The starting design is a 113-residue nanobody set against a bacterial head-tail adaptor protein. Every structure and binding effect here comes from computation, not from experiment.

Target sequence: MKAKFEEFNDGIADVCNVNGEDRLERVKTGLRFGNENVGITRHYAAQAADTRVDRVIHILRQQDIKPHQVVVIEGEQYDIDKADHIKDTLPPITKLSLIKFEKHKERDFA

Starting nanobody: QVQLQESGGGLVQAGGSLRLSCAASGNISSFDVMGWYRQAPGKEREFVAAILTTGTTDYADSVKGRFTISRDNAKNTVYLQMNSLKPEDTAVYYCASGKNGYWGQGTQVTVSS

The predicted pose of the binder on its target:
Amino acid sequence: MKAKFEEFNDGIADVCNVNGEDRLERVKTGLRFGNENVGITRHYAAQAADTRVDRVIHILRQQDIKPHQVVVIEGEQYDIDKADHIKDTLPPITKLSLIKFEKHKERDFA
Amino acid sequence: QVQLQESGGGLVQAGGSLRLSCAASGNISSFDVMGWYRQAPGKEREFVAAILTTGTTDYADSVKGRFTISRDNAKNTVYLQMNSLKPEDTAVYYCASGKNGYWGQGTQVTVSS
């Protein structure tokens, strides 16, 4: 009997809160992720919704992740535009739609 | 080829505990996620718990706080510690892993009231 699992081999992400001093605090570290087919999905979404999404990734489901948190991947900071928790995958996943911060808008860590 | 063998199932009274083991043969380092699923007679297989190589976990709501998934990479083994068992936990428990989706044969857990 075989099952098809989602893959989480494309990199490692941290999730951060922005604290009261506008600094990043890591709340989840070392989250392995897989890339979604970002180019096709991002291209169509940008045309249809006038919305910029730079990356879509999936992680093992983390139901407490919310928009307004910041994702850090290889030192780059991303705003979470949308977090979609998907129950019917093997295993359940969270898809994160990410918008990269411009360098001058990046925050220091606390 | 990877083979998964579950063990640790059995009959236990409600409120009791069991520890399931899933031993993998083959190259477990290619498995970025391992998990437990269960299937009761006449029902669809449902997710129980998953763990990544880095230790990140997730649980079905019905088992949170009662079940703990863990892994021992040196022994190529994943565990499911099941506490405070309820009759609705009665099922065949399957270990599953890898991107090509290998399943074990299953181990029966029966919780008597």

Numbering runs sequentially along each chain, not by an antibody scheme. The nanobody's CDR1 meets target F8 and N9, its CDR2 lies along target G30 to R32 and L60 to Q62, and its CDR3 touches target F5 and E7. Framework residues Y37 and F47 rest on target L90 and P92.

## Positions 57, 58 and 98

Would a mutant with T57F and D58G in CDR2 and G98M in CDR3 bind more weakly than the starting design, or more strongly? More weakly, by prediction. F57 keeps the backbone hydrogen bond to target Q62, and M98 reaches target L90 and P91. But glycine cannot replace D58's salt bridge to target R61, and the pose shifts, so the new packing may not repay the loss.

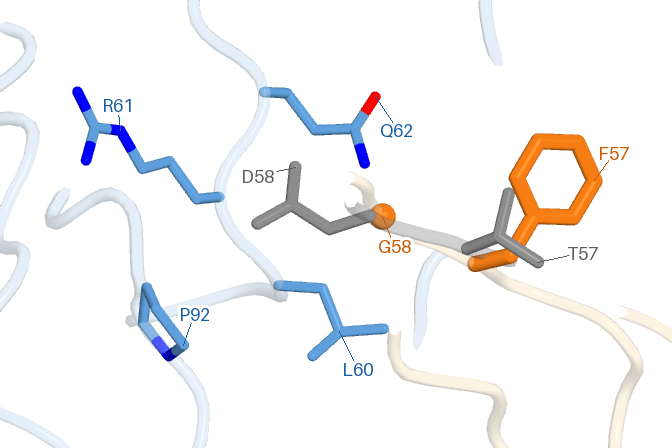
D58G and T57F near target L60, R61 and Q62, with old side chains gray, new ones orange and target residues blue. Each close-up shows one of several predicted models, with close polar atoms joined by dashes; only those that persist from model to model count as bonds in the text.

## Positions 96 and 99

What do A96N and K99Y, both in CDR3, mean for binding? A large predicted reduction. A96 and K99 lie against target F5 and E7, respectively. Their replacements give no reliable pose, so neither can be singled out.

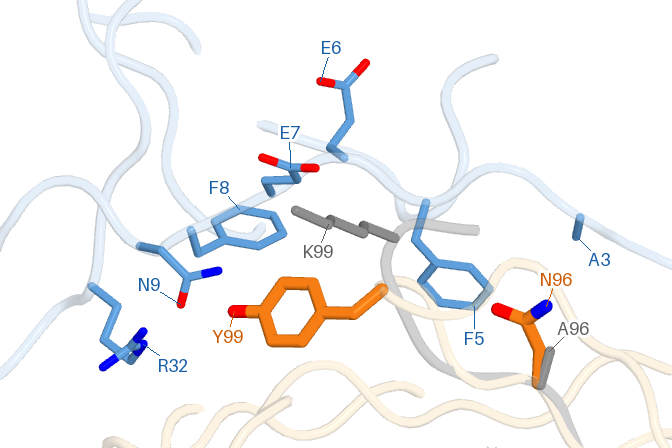
K99Y and A96N overlaid on the earlier pose, near target F5 and E7.

## Positions 33 and 100

Are V33I in CDR1 and N100D in CDR3 positive, negative or null for affinity? Negative, the prediction says. V33 touches target F8 and P91, whereas I33 trades P91 for L60 in a shifted pose. D100 also brings a negative charge near target E7, where N100 had no steady contact. Either could hurt.

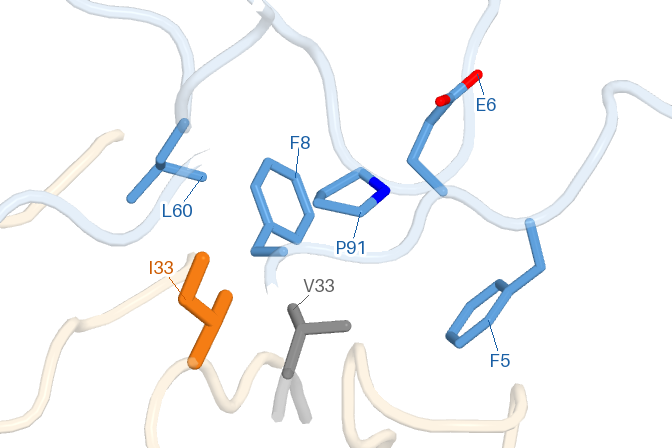
V33I among target F8, L60 and P91.

## Positions 35 and 101

Would G35V in CDR1 with G101W in CDR3 weaken binding or strengthen it? Weaken it, as modelled. Neither glycine has a steady contact, while V35 meets target P91 and W101 meets target F5. Yet binder K99 leaves target E7. Added hydrophobic contact need not improve the overall fit.

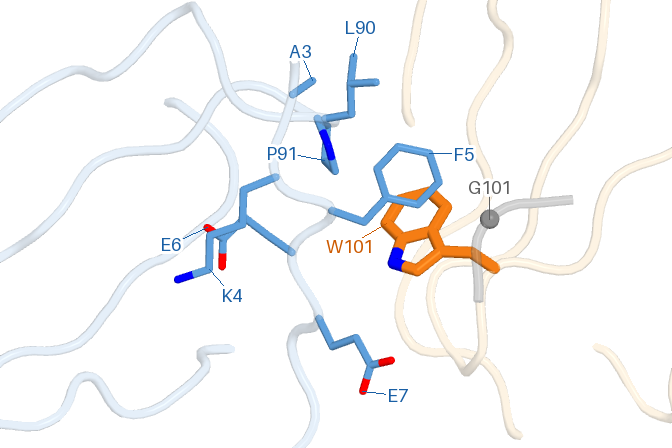
G101W beside target F5 and E7.

## Position 53

What follows from T53R in CDR2? Reduced binding is expected. Threonine only grazes target R32, and arginine sets a second positive charge beside it, plausibly causing repulsion. Binder A50 also loses target P91.

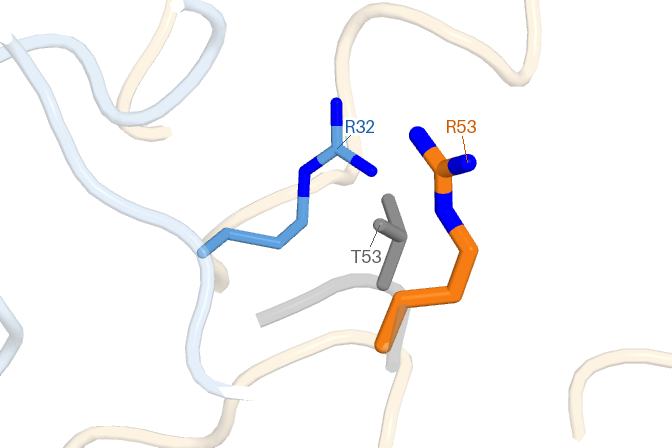
T53R beside target R32.

## Positions 54 and 56

How do T54D and T56D in CDR2 rate for affinity? Strongly negative, in the computation. D54 stays against target R32 but loses threonine's hydrogen bond to the target's G30 backbone. D56 scarcely reaches target L31, on which T56 rests. Binder D32 gains contact with target E7, evidently too little to compensate.

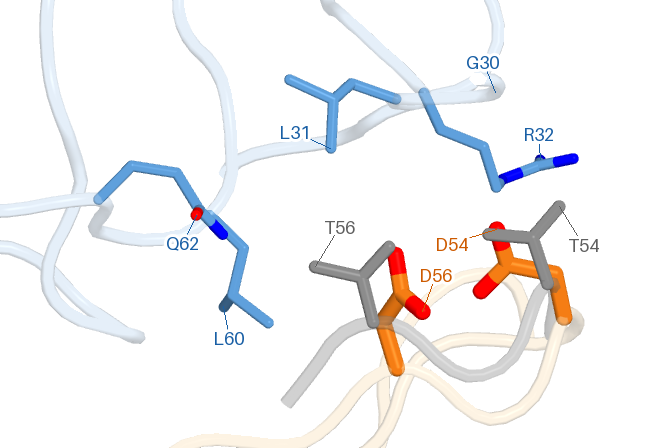
T56D and T54D near target G30, L31 and R32.

## Positions 30, 54 and 56

Would S30K in CDR1, with T54D and T56E, bind more weakly or more strongly? More strongly, by prediction, and this mutant becomes the running best. Position 30 has no steady contact before or after, and D54 sits as in the previous mutant. E56 keeps the contact with target L31 and adds a hydrogen bond to the target's R32 backbone. Glutamate's extra carbon plausibly supplies reach that aspartate lacks, though S30K may contribute too.

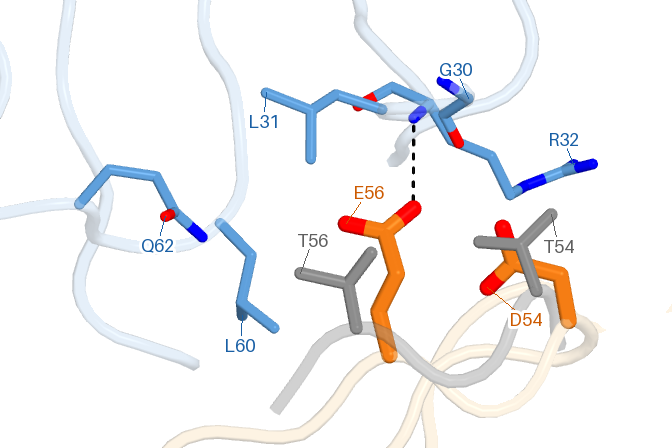
T56E and T54D near target G30, L31 and R32.

## Positions 33 and 58

What happens to binding with V33Y and D58I? It is predicted to fall sharply, and no dependable pose emerges. Tyrosine may crowd valine's place between target F8 and P91, and isoleucine has no charge to pair with target R61.

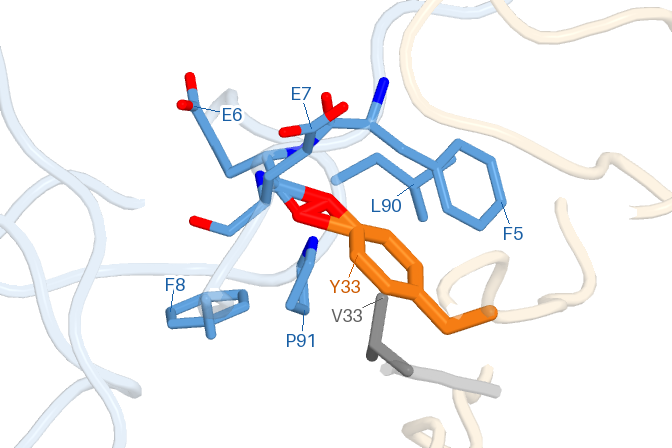
V33Y near target F8 and P91.

## Positions 58, 99 and 101

Are D58N, K99F and G101S positive, negative or null? Strongly negative for computed affinity, with no trustworthy pose. The mutant removes the charges facing target R61 and E7 and enlarges a glycine skimming target F5. Lost charge pairing is a plausible but unproven cause.

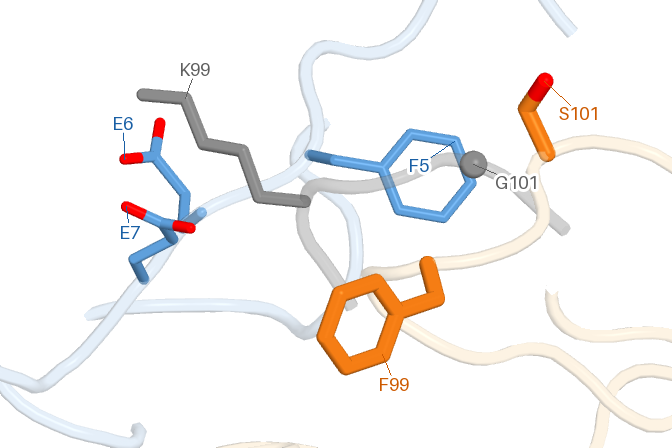
K99F and G101S overlaid on the earlier pose, near target F5, E6 and E7.

## Positions 32 and 53

Would D32R in CDR1 with T53W loosen binding or tighten it? Loosen it greatly, as modelled. Binder D32 has no steady contact in the running best, and arginine only brushes target N9. W53 leans on target R32 more than threonine does, but the pose moves and binder D58 stops packing against target L60 and R61, perhaps the greater cost.

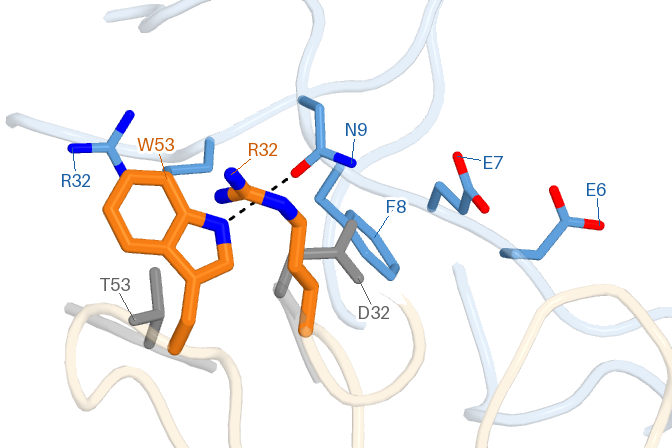
D32R and T53W near target N9 and R32.

## Positions 53, 56 and 99

What is the consequence of T53V, E56D and K99N? Reduced predicted binding. V53 gains packing on target R32, but the shorter N99 nearly loses target E7. D56 gives up both the hold on target L31 and the backbone hydrogen bond, again suggesting that length matters here.

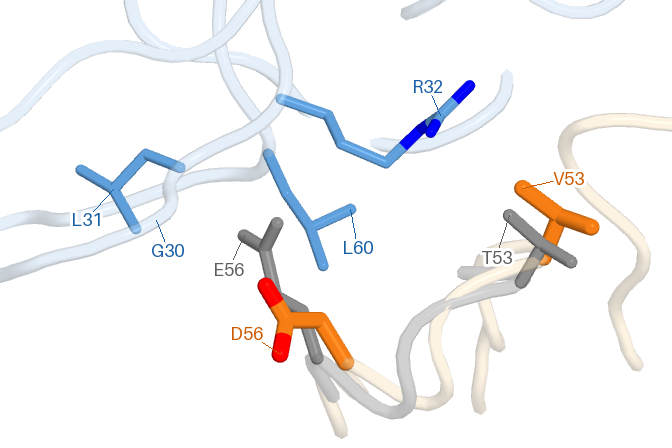
E56D and T53V near target L31 and R32.

## Positions 31 and 53

How do F31L in CDR1 and T53R rate? Positive for predicted affinity, and both join the running best. Binder position 31 has no steady contact either way. R53 again sits near the like charge of target R32, but binder D32 now forms a salt bridge with that target arginine. Since T53R alone fared worse earlier, its effect may depend on F31L or on the acidic D54 and E56 now nearby.

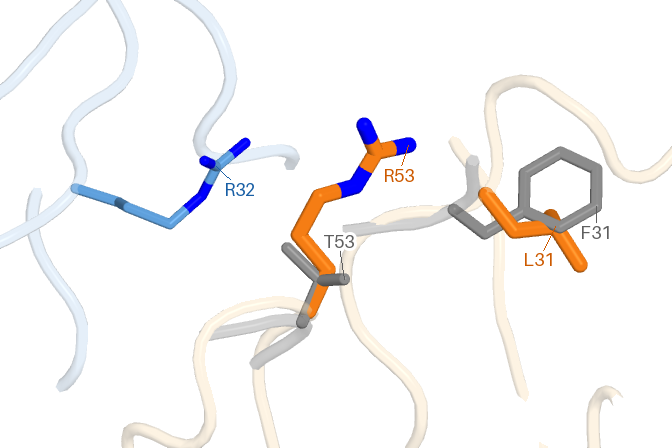
T53R and F31L with target R32.

## Position 32

Would D32N bind more weakly than the running best, or more strongly? More strongly, the prediction says, so it is carried forward. Asparagine gives up the salt bridge to target R32, keeps the hydrogen bond to the target's F8 backbone, and adds one from its own backbone to target E7. Binder V33 and K30 gain backbone hydrogen bonds to target E7 and N9, respectively, while binder L52 and D54 lose some packing. A neutral residue probably lets CDR1 settle closer to this acidic stretch.

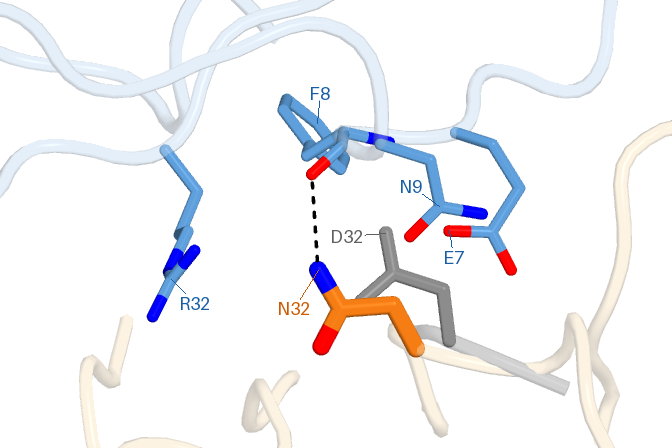
D32N among target E7, F8, N9 and R32.

## Position 100

What does N100E do to binding? It leaves it roughly unaltered in the prediction, and the running best stands. Neither residue holds a steady contact. Binder K99 swaps target E7 for a salt bridge with target E6 but nears the like charge of target K4, changes that may cancel.

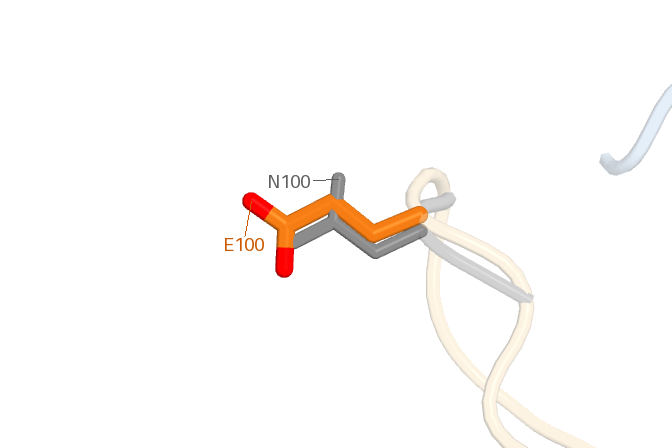
N100E, with no target residue close enough to draw.

## Position 33

Is V33F positive, negative or null? Strongly negative for modelled affinity, with no reliable pose. Valine fits against target E7, F8 and P91, and a ring probably overfills that space. Isoleucine and tyrosine also appeared here only in mutants that fared worse.

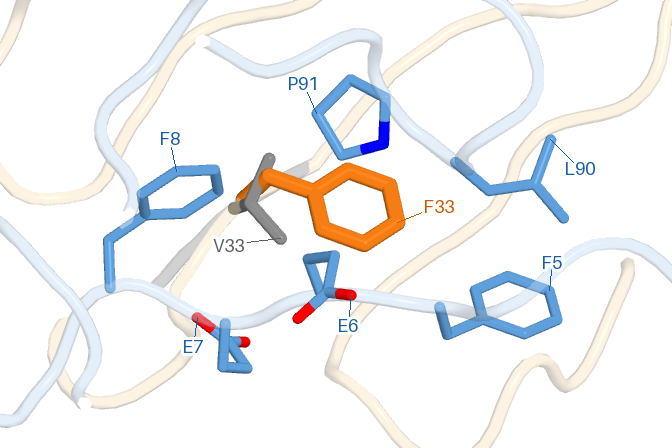
V33F overlaid on the earlier pose, near target E7, F8 and P91.

## Position 58

Would D58T weaken binding or strengthen it? Weaken it greatly, by prediction. Threonine loses the salt bridge and hardly meets target L60 or R61, and binder Y59 loses its backbone hydrogen bond to target R61. This lone mutation suggests that the aspartate anchors CDR2, consistent with the glycine, isoleucine and asparagine mutants.

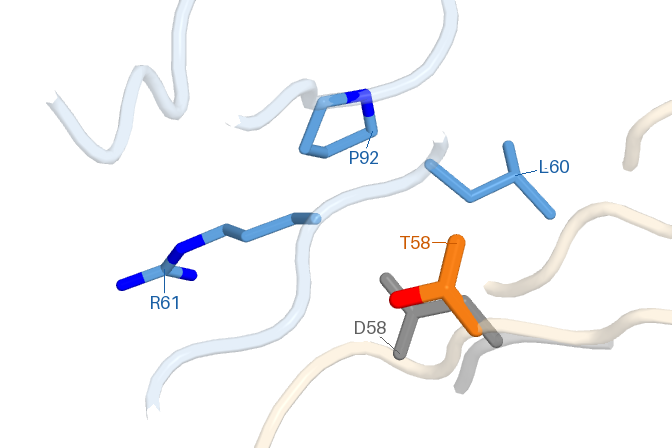
D58T near target L60 and R61.

## Position 98

What follows from G98I in CDR3? A steep drop in expected binding, and no dependable pose. Glycine just skims target F5 and E7. A branched side chain may not fit, or the loop may need glycine's flexibility.

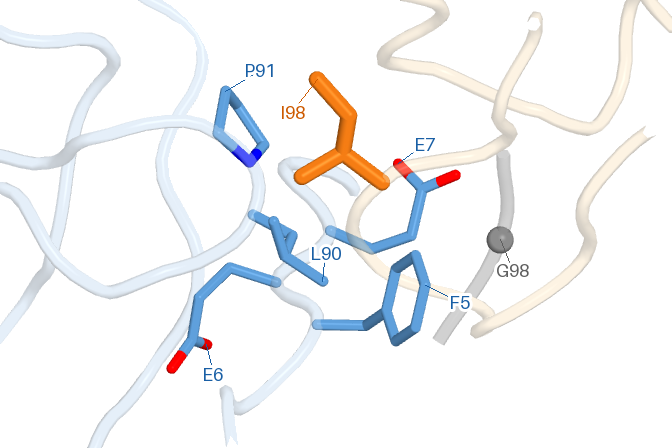
G98I overlaid on the earlier pose, near target F5 and E7.

## Positions 52, 54 and 99

How do L52F and D54E in CDR2, with K99R, rate? Strongly negative for predicted affinity. In the running best, L52 lies against target F8 and R32, D54 forms a salt bridge with target R32, and K99 touches target E7. Each replacement keeps the general chemistry but adds size. Crowding is possible, but with no trustworthy pose the cause stays open.

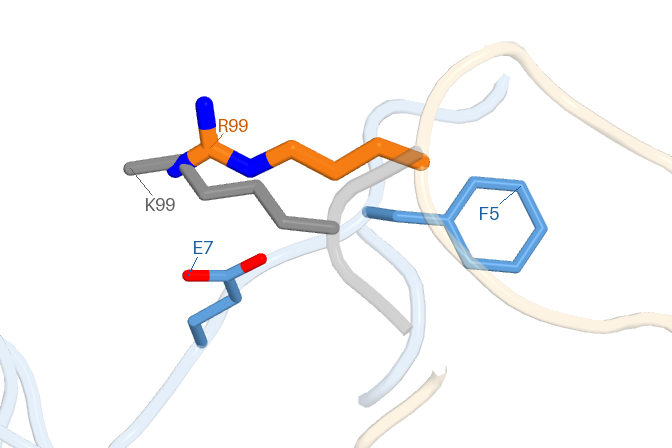
K99R near target F5 and E7.

## What this target wants

The best design overall carries S30K, F31L, D32N, T53R, T54D and T56E. Its modelled interface is confident, and it is predicted to bind far better than the start.

Final nanobody: QVQLQESGGGLVQAGGSLRLSCAASGNISKLNVMGWYRQAPGKEREFVAAILRDGETDYADSVKGRFTISRDNAKNTVYLQMNSLKPEDTAVYYCASGKNGYWGQGTQVTVSS

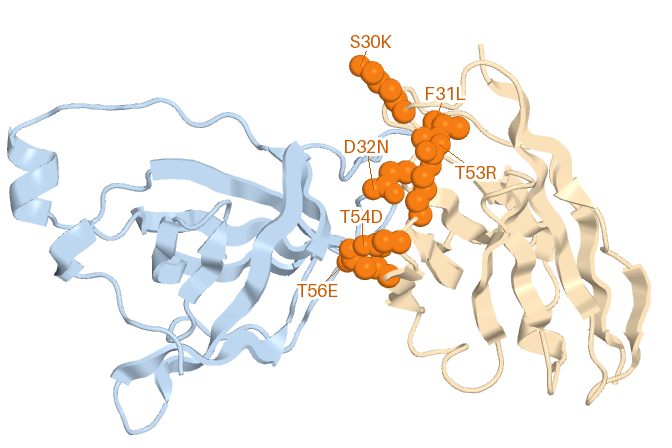
The final complex, with the target pale blue, the binder pale orange and the changed side chains as orange spheres.

The predictions favor a neutral asparagine at binder position 32 and a compact valine at 33, letting CDR1 hydrogen-bond along target E7 to N9. In CDR2 they favor aspartate at 58 for target R61, and a glutamate at 56 long enough to reach target L31 and the R32 backbone. D54 pairs with target R32, though its own contribution is never isolated, and R53 appears in an improvement only alongside other changes.

Hydrophobic contacts complete the interface: binder L52 on target F8, F47 and A50 on target P91, Y37 and W103 on target L90, and A96 on target F5. Binder K99 stays beside target E7. The predictions argue against bulk at 33 or 98, shortening E56, and replacing D58.